Our target is a HicB family antitoxin: MNVKHYTYRVSWSPEDQEHIGLCAELPSLSWLASDPAQALAGIMQVVAEAVQDMQRNGEVVPSPIADKQYSGQFRVRVPPLVHRKLAIAAAEQGVSMNRFVSAKLAG

Our starting binder is a nanobody: DVQLQASGGGSVQAGGSLRLSCVASQNIFTGNLFGWYRQVPGSQRERVALIALSIPKYAGSVEGRFTISRDNAKNSIYLQMNNLKPEDSAVYYCRALIGGDYWGQGTQVTVSS

A model of the two together, with the target as the first chain:
């Protein structure tokens, strides 16, 4: 597993007065550092160690999102009230559910 | 969705002790960042104690007096507060990064002189 292909983010944390590094594939892991480059290096190291530990324990390691191919087709489950609201909104705009939801997801 | 329930606050005289608890609705052992933060009304929230990779860090004002710990089996994070001072009076919030950034509702600590 190539953890260098994982998606990392570094941002300022006002609560910590430091930079926080995060990884999308392992979102429970983080690292705080006063310097943003050190926050990135730290989260990458924590992720590498976690992946190594998961491999030793026979746990499933997430594949890098960047290495995946996406068809654009997927299924979601939503609360019934949300489903109804989407159906009404799509009907009012005169578009299919797929078109309406796709527009909402794109922002 | 994760819920954090903070408890253990109360009123105590200076020099006293309190133990704060924070129970998570989900398993916390997958996360590596947990902490306690405090806020006095009208001020910014400040970090009091943090566990990163089982290594605790403390604000200078509480080092030597406070101890943060976690118990993965009980899905809990603790803050043992000894030798309390009036300036420790605040609402204390627990925080956990366990697939998202979650905060407890707060527990009031009041230290009288």
């Amino acid at each position: 597993m190539n953890v260098k292909h994982y998606t990392y983010r570094v941002s300022w944390s006002p609560e910590d007065q430091e930079h926080i590094g995060l990884c999308a594939e392992l979102p429970s892991l983080s690292w705080l550092a006063s310097d943003p480059a050190q926050a990135l290096a730290g989260i990458m190291q924590v992720v590498a160690e976690a992946v190594q530990d998961m491999q030793r324990n026979g746990e499933v390691v997430p594949s890098p999102i960047a290495d995946k191919q996406y068809s654009g087709q997927f299924r979601v489950r939503v609360p019934p009230l949300v489903h109804r609201k989407l159906a009404i909104a799509a009907a009012e705009q005169g578009v299919s559910m797929n078109r309406f939801v796709s527009a909402k997801l794109a922002g | 969705d994760v819920q954090l329930q903070a408890s253990g606050g109360g009123s105590v005289q200076a020099g006293g002790s309190l133990r704060l608890s924070c129970v998570a609705s989900q398993n916390i052992f997958t996360g590596n960042l947990f902490g306690w933060y405090r806020q006095v009304p009208g001020s910014q929230r400040e970090r009091v104690a943090l566990i990163a990779l089982s290594i605790p860090k403390y604000a200078g004002s509480v080092e030597g007096r406070f101890t943060i710990s976690r118990d993965n089996a009980k899905n809990s994070i603790y803050l043992q507060m000894n030798n309390l001072k009036p300036e420790d009076s605040a609402v204390y919030y627990c925080r956990a990064l366990i697939g998202g950034d979650y905060w407890g509702q707060g527990t009031q600590v009041t230290v009288s002189s």

Residues are numbered straight along each chain, without an antibody scheme. The structures are models, and every verdict on binding is predicted from them rather than measured.

The site has an acidic side, where binder R95 forms a salt bridge with target D16, and binder R47 with target D16 and E18. Elsewhere it is largely hydrophobic: binder L33 and L50 rest against target L32, binder L53 against target W31 and V46, and binder L97 against target I20.

## Mutant 1

Predicted affinity for the R95Y mutant goes down. In the binder's CDR3, R95 pairs with target D16, and the mutant cannot be placed reliably. Tyrosine is neutral, so losing that charge pair is the likely cause.

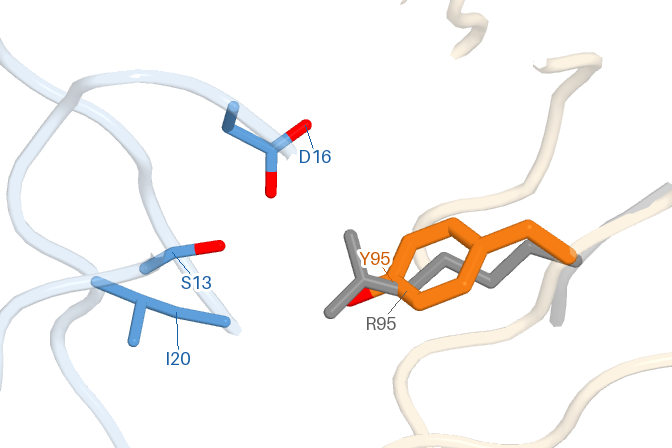
R95Y is overlaid on the earlier pose, old side chain gray and new orange, with target S13, D16 and I20 in blue. Only one of the repeated predictions is pictured each time, with dashes for its possible hydrogen bonds; the description keeps to bonds found in a majority of the models.

## Mutant 2

Introduced together, N32K, L33F and L97Y compromise predicted affinity. Binder N32, in CDR1, normally hydrogen-bonds to the backbone of target S30, while the leucines meet target L32 and I20. Larger replacements may fit poorly, but we cannot single one out.

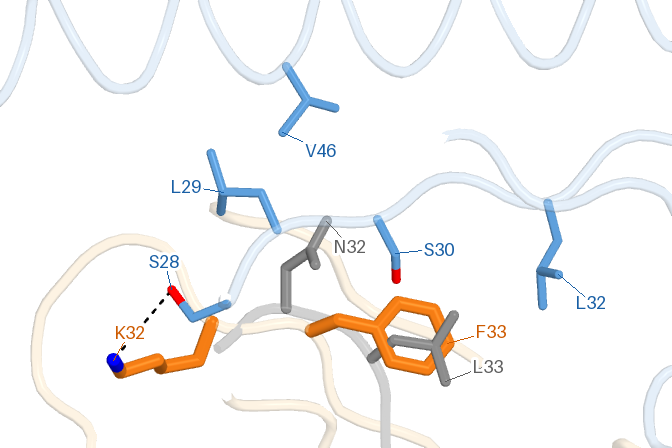
L33F and N32K appear with target S28, L29, S30 and L32.

## Mutant 3

Here I98H lowers predicted binding. Binder I98, in CDR3, only grazes target S28, and the histidine's placement is uncertain, so the contacts offer no explanation.

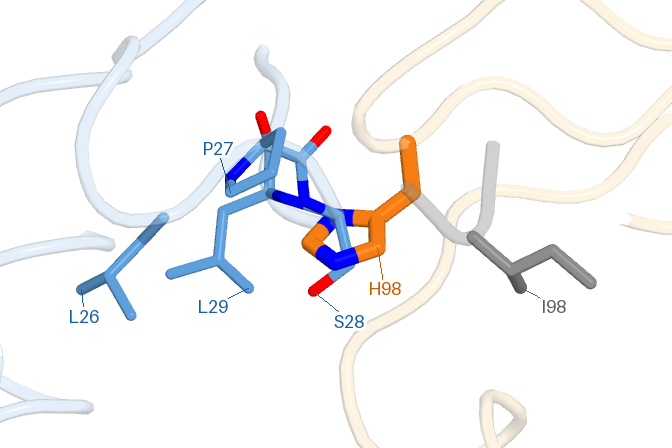
I98H is overlaid on the earlier pose beside target P27 and S28.

## Mutant 4

Mutant L33Y is modelled as a compromised binder. This CDR1 leucine sits against target S30 and L32. We have no dependable view of the tyrosine, but its larger, polar-tipped ring may not suit that space.

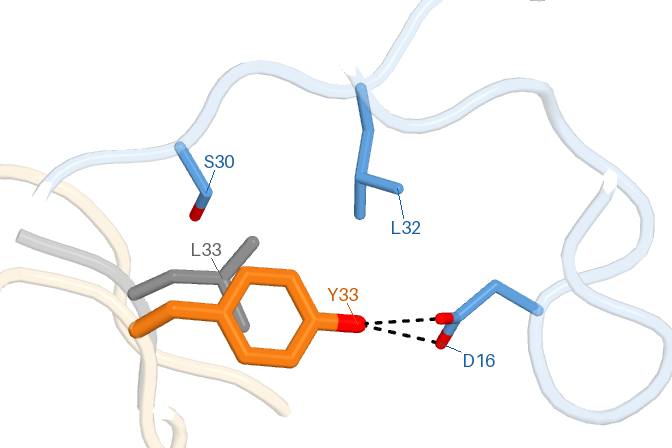
L33Y is shown with target D16, S30 and L32.

## Mutant 5

With K57S and G99F, predicted affinity falls. Binder K57, in CDR2, brushes target L32, and binder G99, in CDR3, brushes target P27 and S28. Lost charge or added bulk could matter, though such light contacts cannot tell us which.

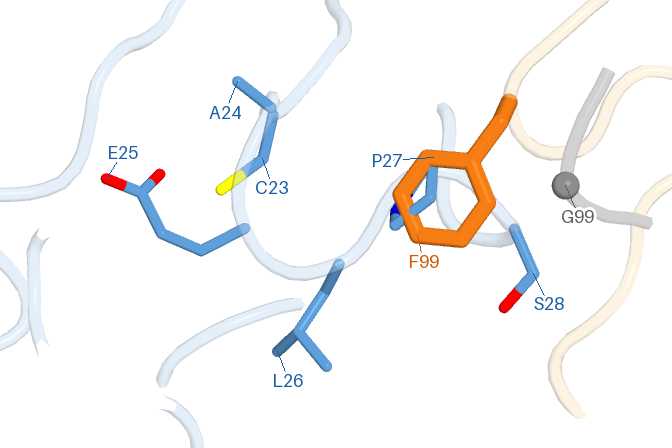
G99F is overlaid on the earlier pose near target P27 and S28.

## Mutant 6

Introduced into CDR2, L50K gives a weaker computed affinity. The binder's leucine makes a hydrophobic contact with target L32. Lysine would bring a charge to that spot, which is probably costly to bury.

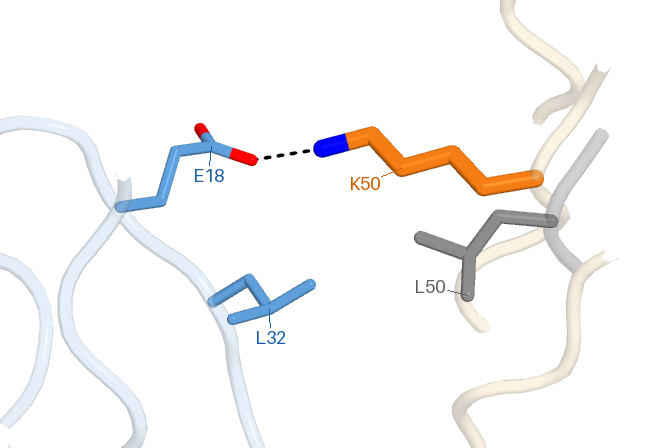
L50K appears with target E18 and L32.

## Mutant 7

Here R95K and I98F reduce predicted binding. Lysine keeps the positive charge but may not reproduce arginine's geometry against target D16. Phenylalanine also adds bulk near target S28, so either substitution could be responsible.

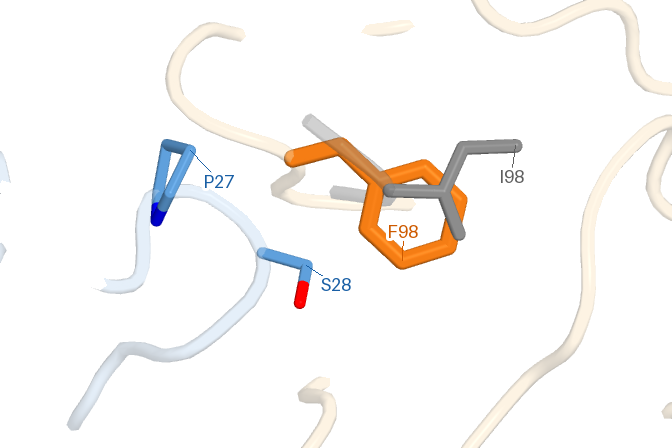
I98F is shown beside target P27 and S28.

## Mutant 8

The mutant carrying G31L, L33N and I98N is predicted to be a poorer binder. Binder G31 and I98 only skim target S28, whereas binder L33 lies against target S30 and L32. That makes the polar replacement at 33 a plausible, unproven cause.

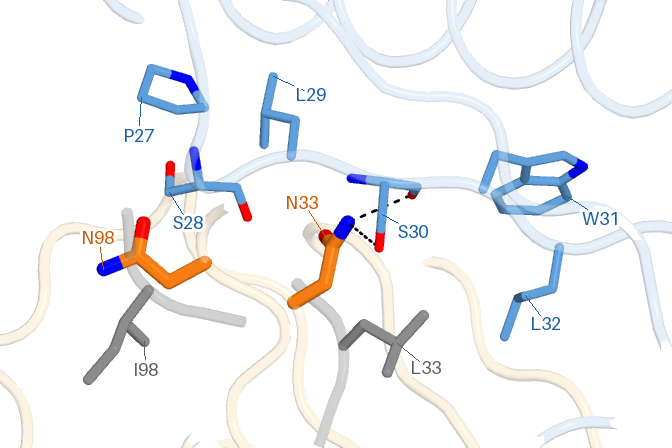
L33N and I98N appear with target residues P27 through L32.

## Mutant 9

Predicted affinity for T30N, G31N and R95Y together goes down. The two CDR1 positions have only faint contact around target S28. R95Y removes the salt bridge to target D16 and is unfavorable alone, so it may suffice to explain this.

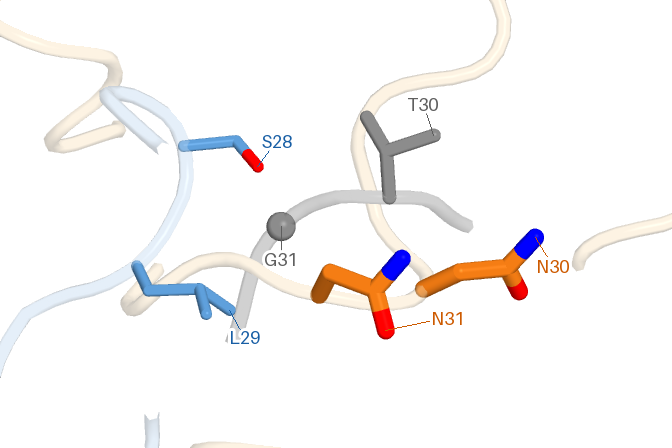
G31N and T30N are overlaid on the earlier pose by target S28 and L29.

## Mutant 10

Introduced together, L53I and I98T improve predicted affinity, and both are carried forward. In CDR2, isoleucine touches target W31 and V46 more lightly than leucine does, while binder T98 still just grazes target S28. Meanwhile, binder L33 gains packing against target W31. The benefit may therefore be indirect, and we cannot assign it to either substitution.

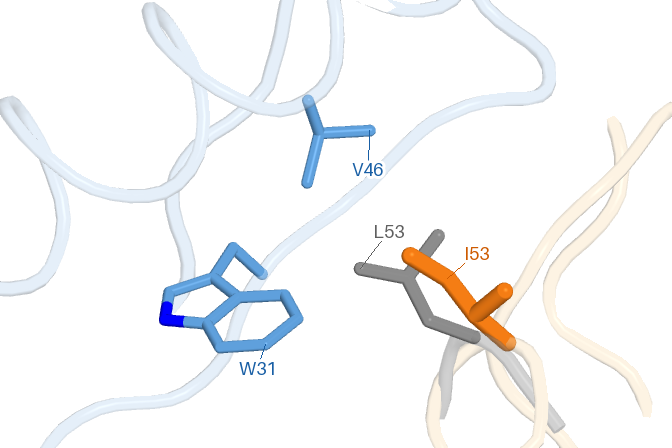
L53I is shown with target W31 and V46.

## Mutant 11

Here K57S, on its own, lowers predicted binding relative to the best design so far. In that design, binder K57 lightly touches target E18. Serine may forfeit an electrostatic attraction, although the contact is thin evidence.

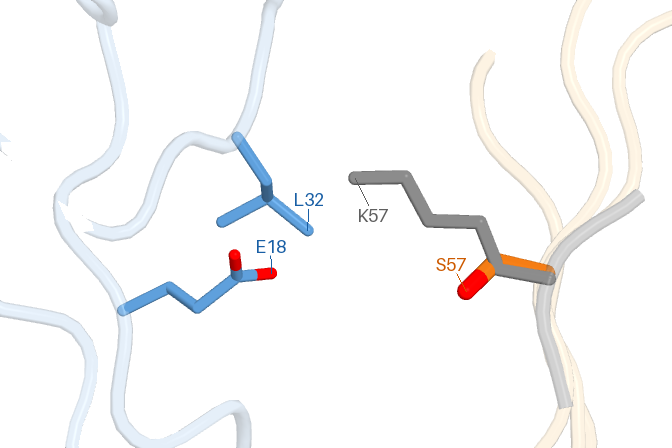
K57S is overlaid on the earlier pose near target E18 and L32.

## Mutant 12

The mutant with I55L, P56T and L97K is modelled as an improved binder, and all three substitutions stay. CDR2 positions 55 and 56 start without stable contacts. Now binder L55 nestles against target W31, G42 and Q45, and binder T56 brushes target W31. Binder K97 remains peripheral, adding a light touch on acidic target D16.

The whole pose shifts too. Binder L50 gains packing with target W31, and binder A52 with target V46. Binder N32 trades its contacts with target L29 and S30 for hydrogen bonding to target S28, and binder Y37 stops packing against target E15. Better coverage of the hydrophobic patch plausibly helps, but the credit belongs to the group.

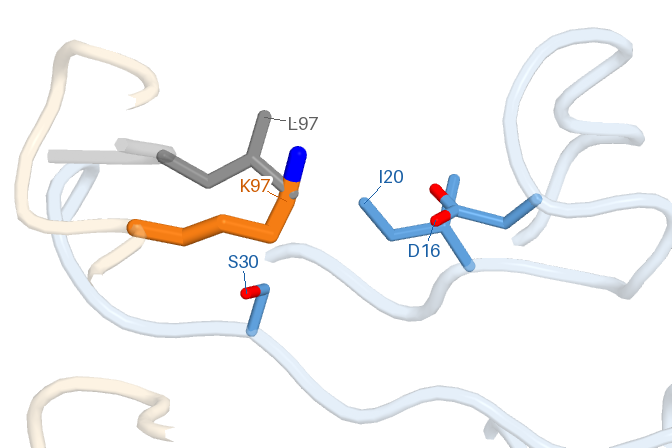
L97K appears with target D16, I20 and S30.

## Mutant 13

With G31P, L33A and S54L, predicted affinity drops sharply. Alanine cannot match binder L33's reach to target W31 and L32, and leucine cannot make binder S54's side-chain hydrogen bond to target E49. Proline also constrains CDR1. With no trustworthy pose, any of these could contribute.

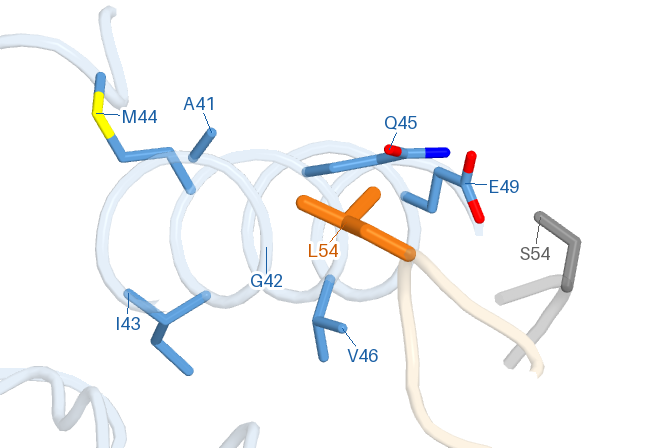
S54L is overlaid on the earlier pose beside target Q45, V46 and E49.

## Mutant 14

Introduced into CDR2, L50F, I53V and L55T severely compromise predicted affinity. In the best design so far, both leucines lean on target W31, and binder I53 lies against target E49 and A50. Enlarging one leucine and making the other short and polar may spoil that packing, though the three effects are inseparable.

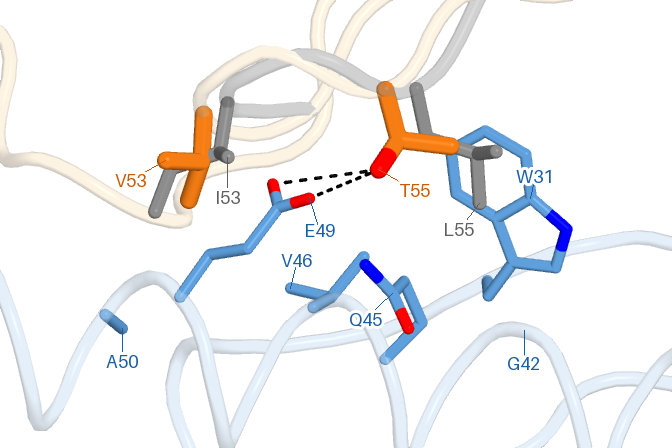
L55T and I53V appear with target W31, Q45, E49 and A50.

## Mutant 15

Here N32K, L50P and R95Y greatly lower predicted binding. They replace the binder residues that hydrogen-bond to target S28, cover target W31 and L32, and pair with target D16, respectively. Several anchors probably fail together, and proline may also distort the backbone.

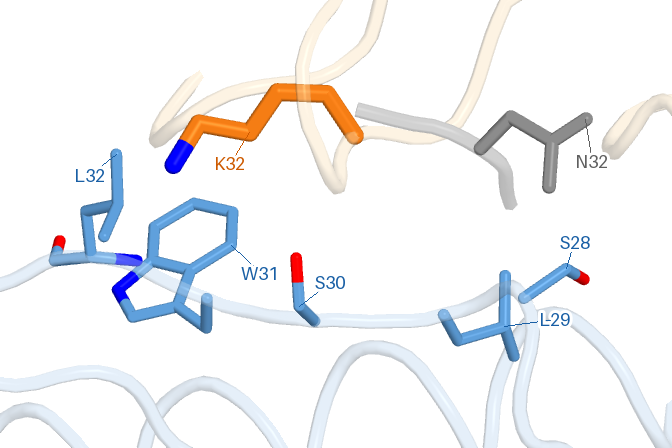
N32K is shown with target residues S28 through L32.

## Mutant 16

Mutant I53G is predicted to be an improved binder and becomes the best design so far. Glycine gives up isoleucine's packing against target E49 and A50, keeping only a faint touch on E49. Next door, however, binder S54 gains a hydrogen bond to target Q45. Less bulk or a freer backbone may let CDR2 settle against the target helix.

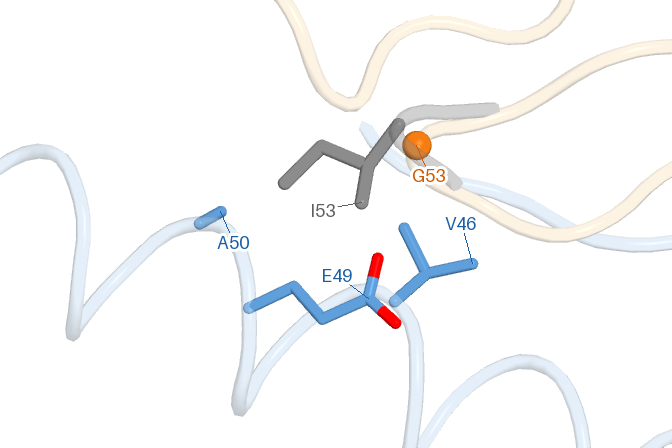
I53G appears with target V46, E49 and A50.

## Mutant 17

Predicted affinity for the A52F mutant goes down steeply. In CDR2, binder A52 tucks its methyl group against target W31 and V46. The mutant has no convincing pose, and a phenyl ring is probably too large for that space.

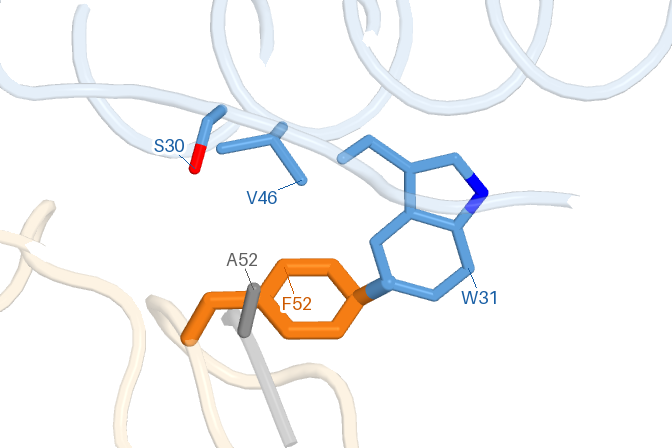
A52F is shown with target S30, W31 and V46.

## What the target asks for

The best design overall is mutant 16, carrying L53G, I55L, P56T, L97K and I98T relative to the start: DVQLQASGGGSVQAGGSLRLSCVASQNIFTGNLFGWYRQVPGSQRERVALIAGSLTKYAGSVEGRFTISRDNAKNSIYLQMNNLKPEDSAVYYCRAKTGGDYWGQGTQVTVSS

It is predicted to bind far better than the starting nanobody, with moderate confidence in the modelled interface.

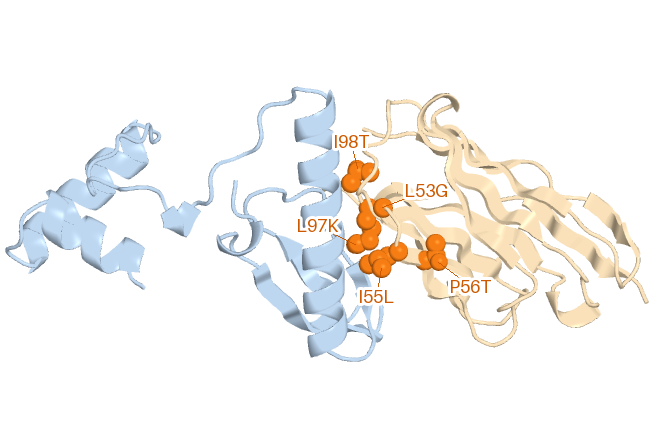
The final complex shows the target in pale blue, the binder in pale orange and the changed side chains as orange spheres.

So what do the predictions favor? First, closely fitted aliphatic side chains over target W31, L32 and V46: leucines at binder positions 33, 50 and 55, and a small alanine at 52. Binder F29 extends the packing to target L29, A50 and M54.

Second, they favor positive charge facing the acidic side. In the final model, binder R95 pairs with target E15 and D16, and binder R47 and K57 with target E18.

Third, they favor compact hydrogen-bonding residues: binder N32 for target S28, and binder S54 for target Q45 and E49, with glycine at binder position 53.

They disfavor removing the binder's charge at 57 or 95, adding charge at 50, and putting aromatic rings at 33, 52 or 98.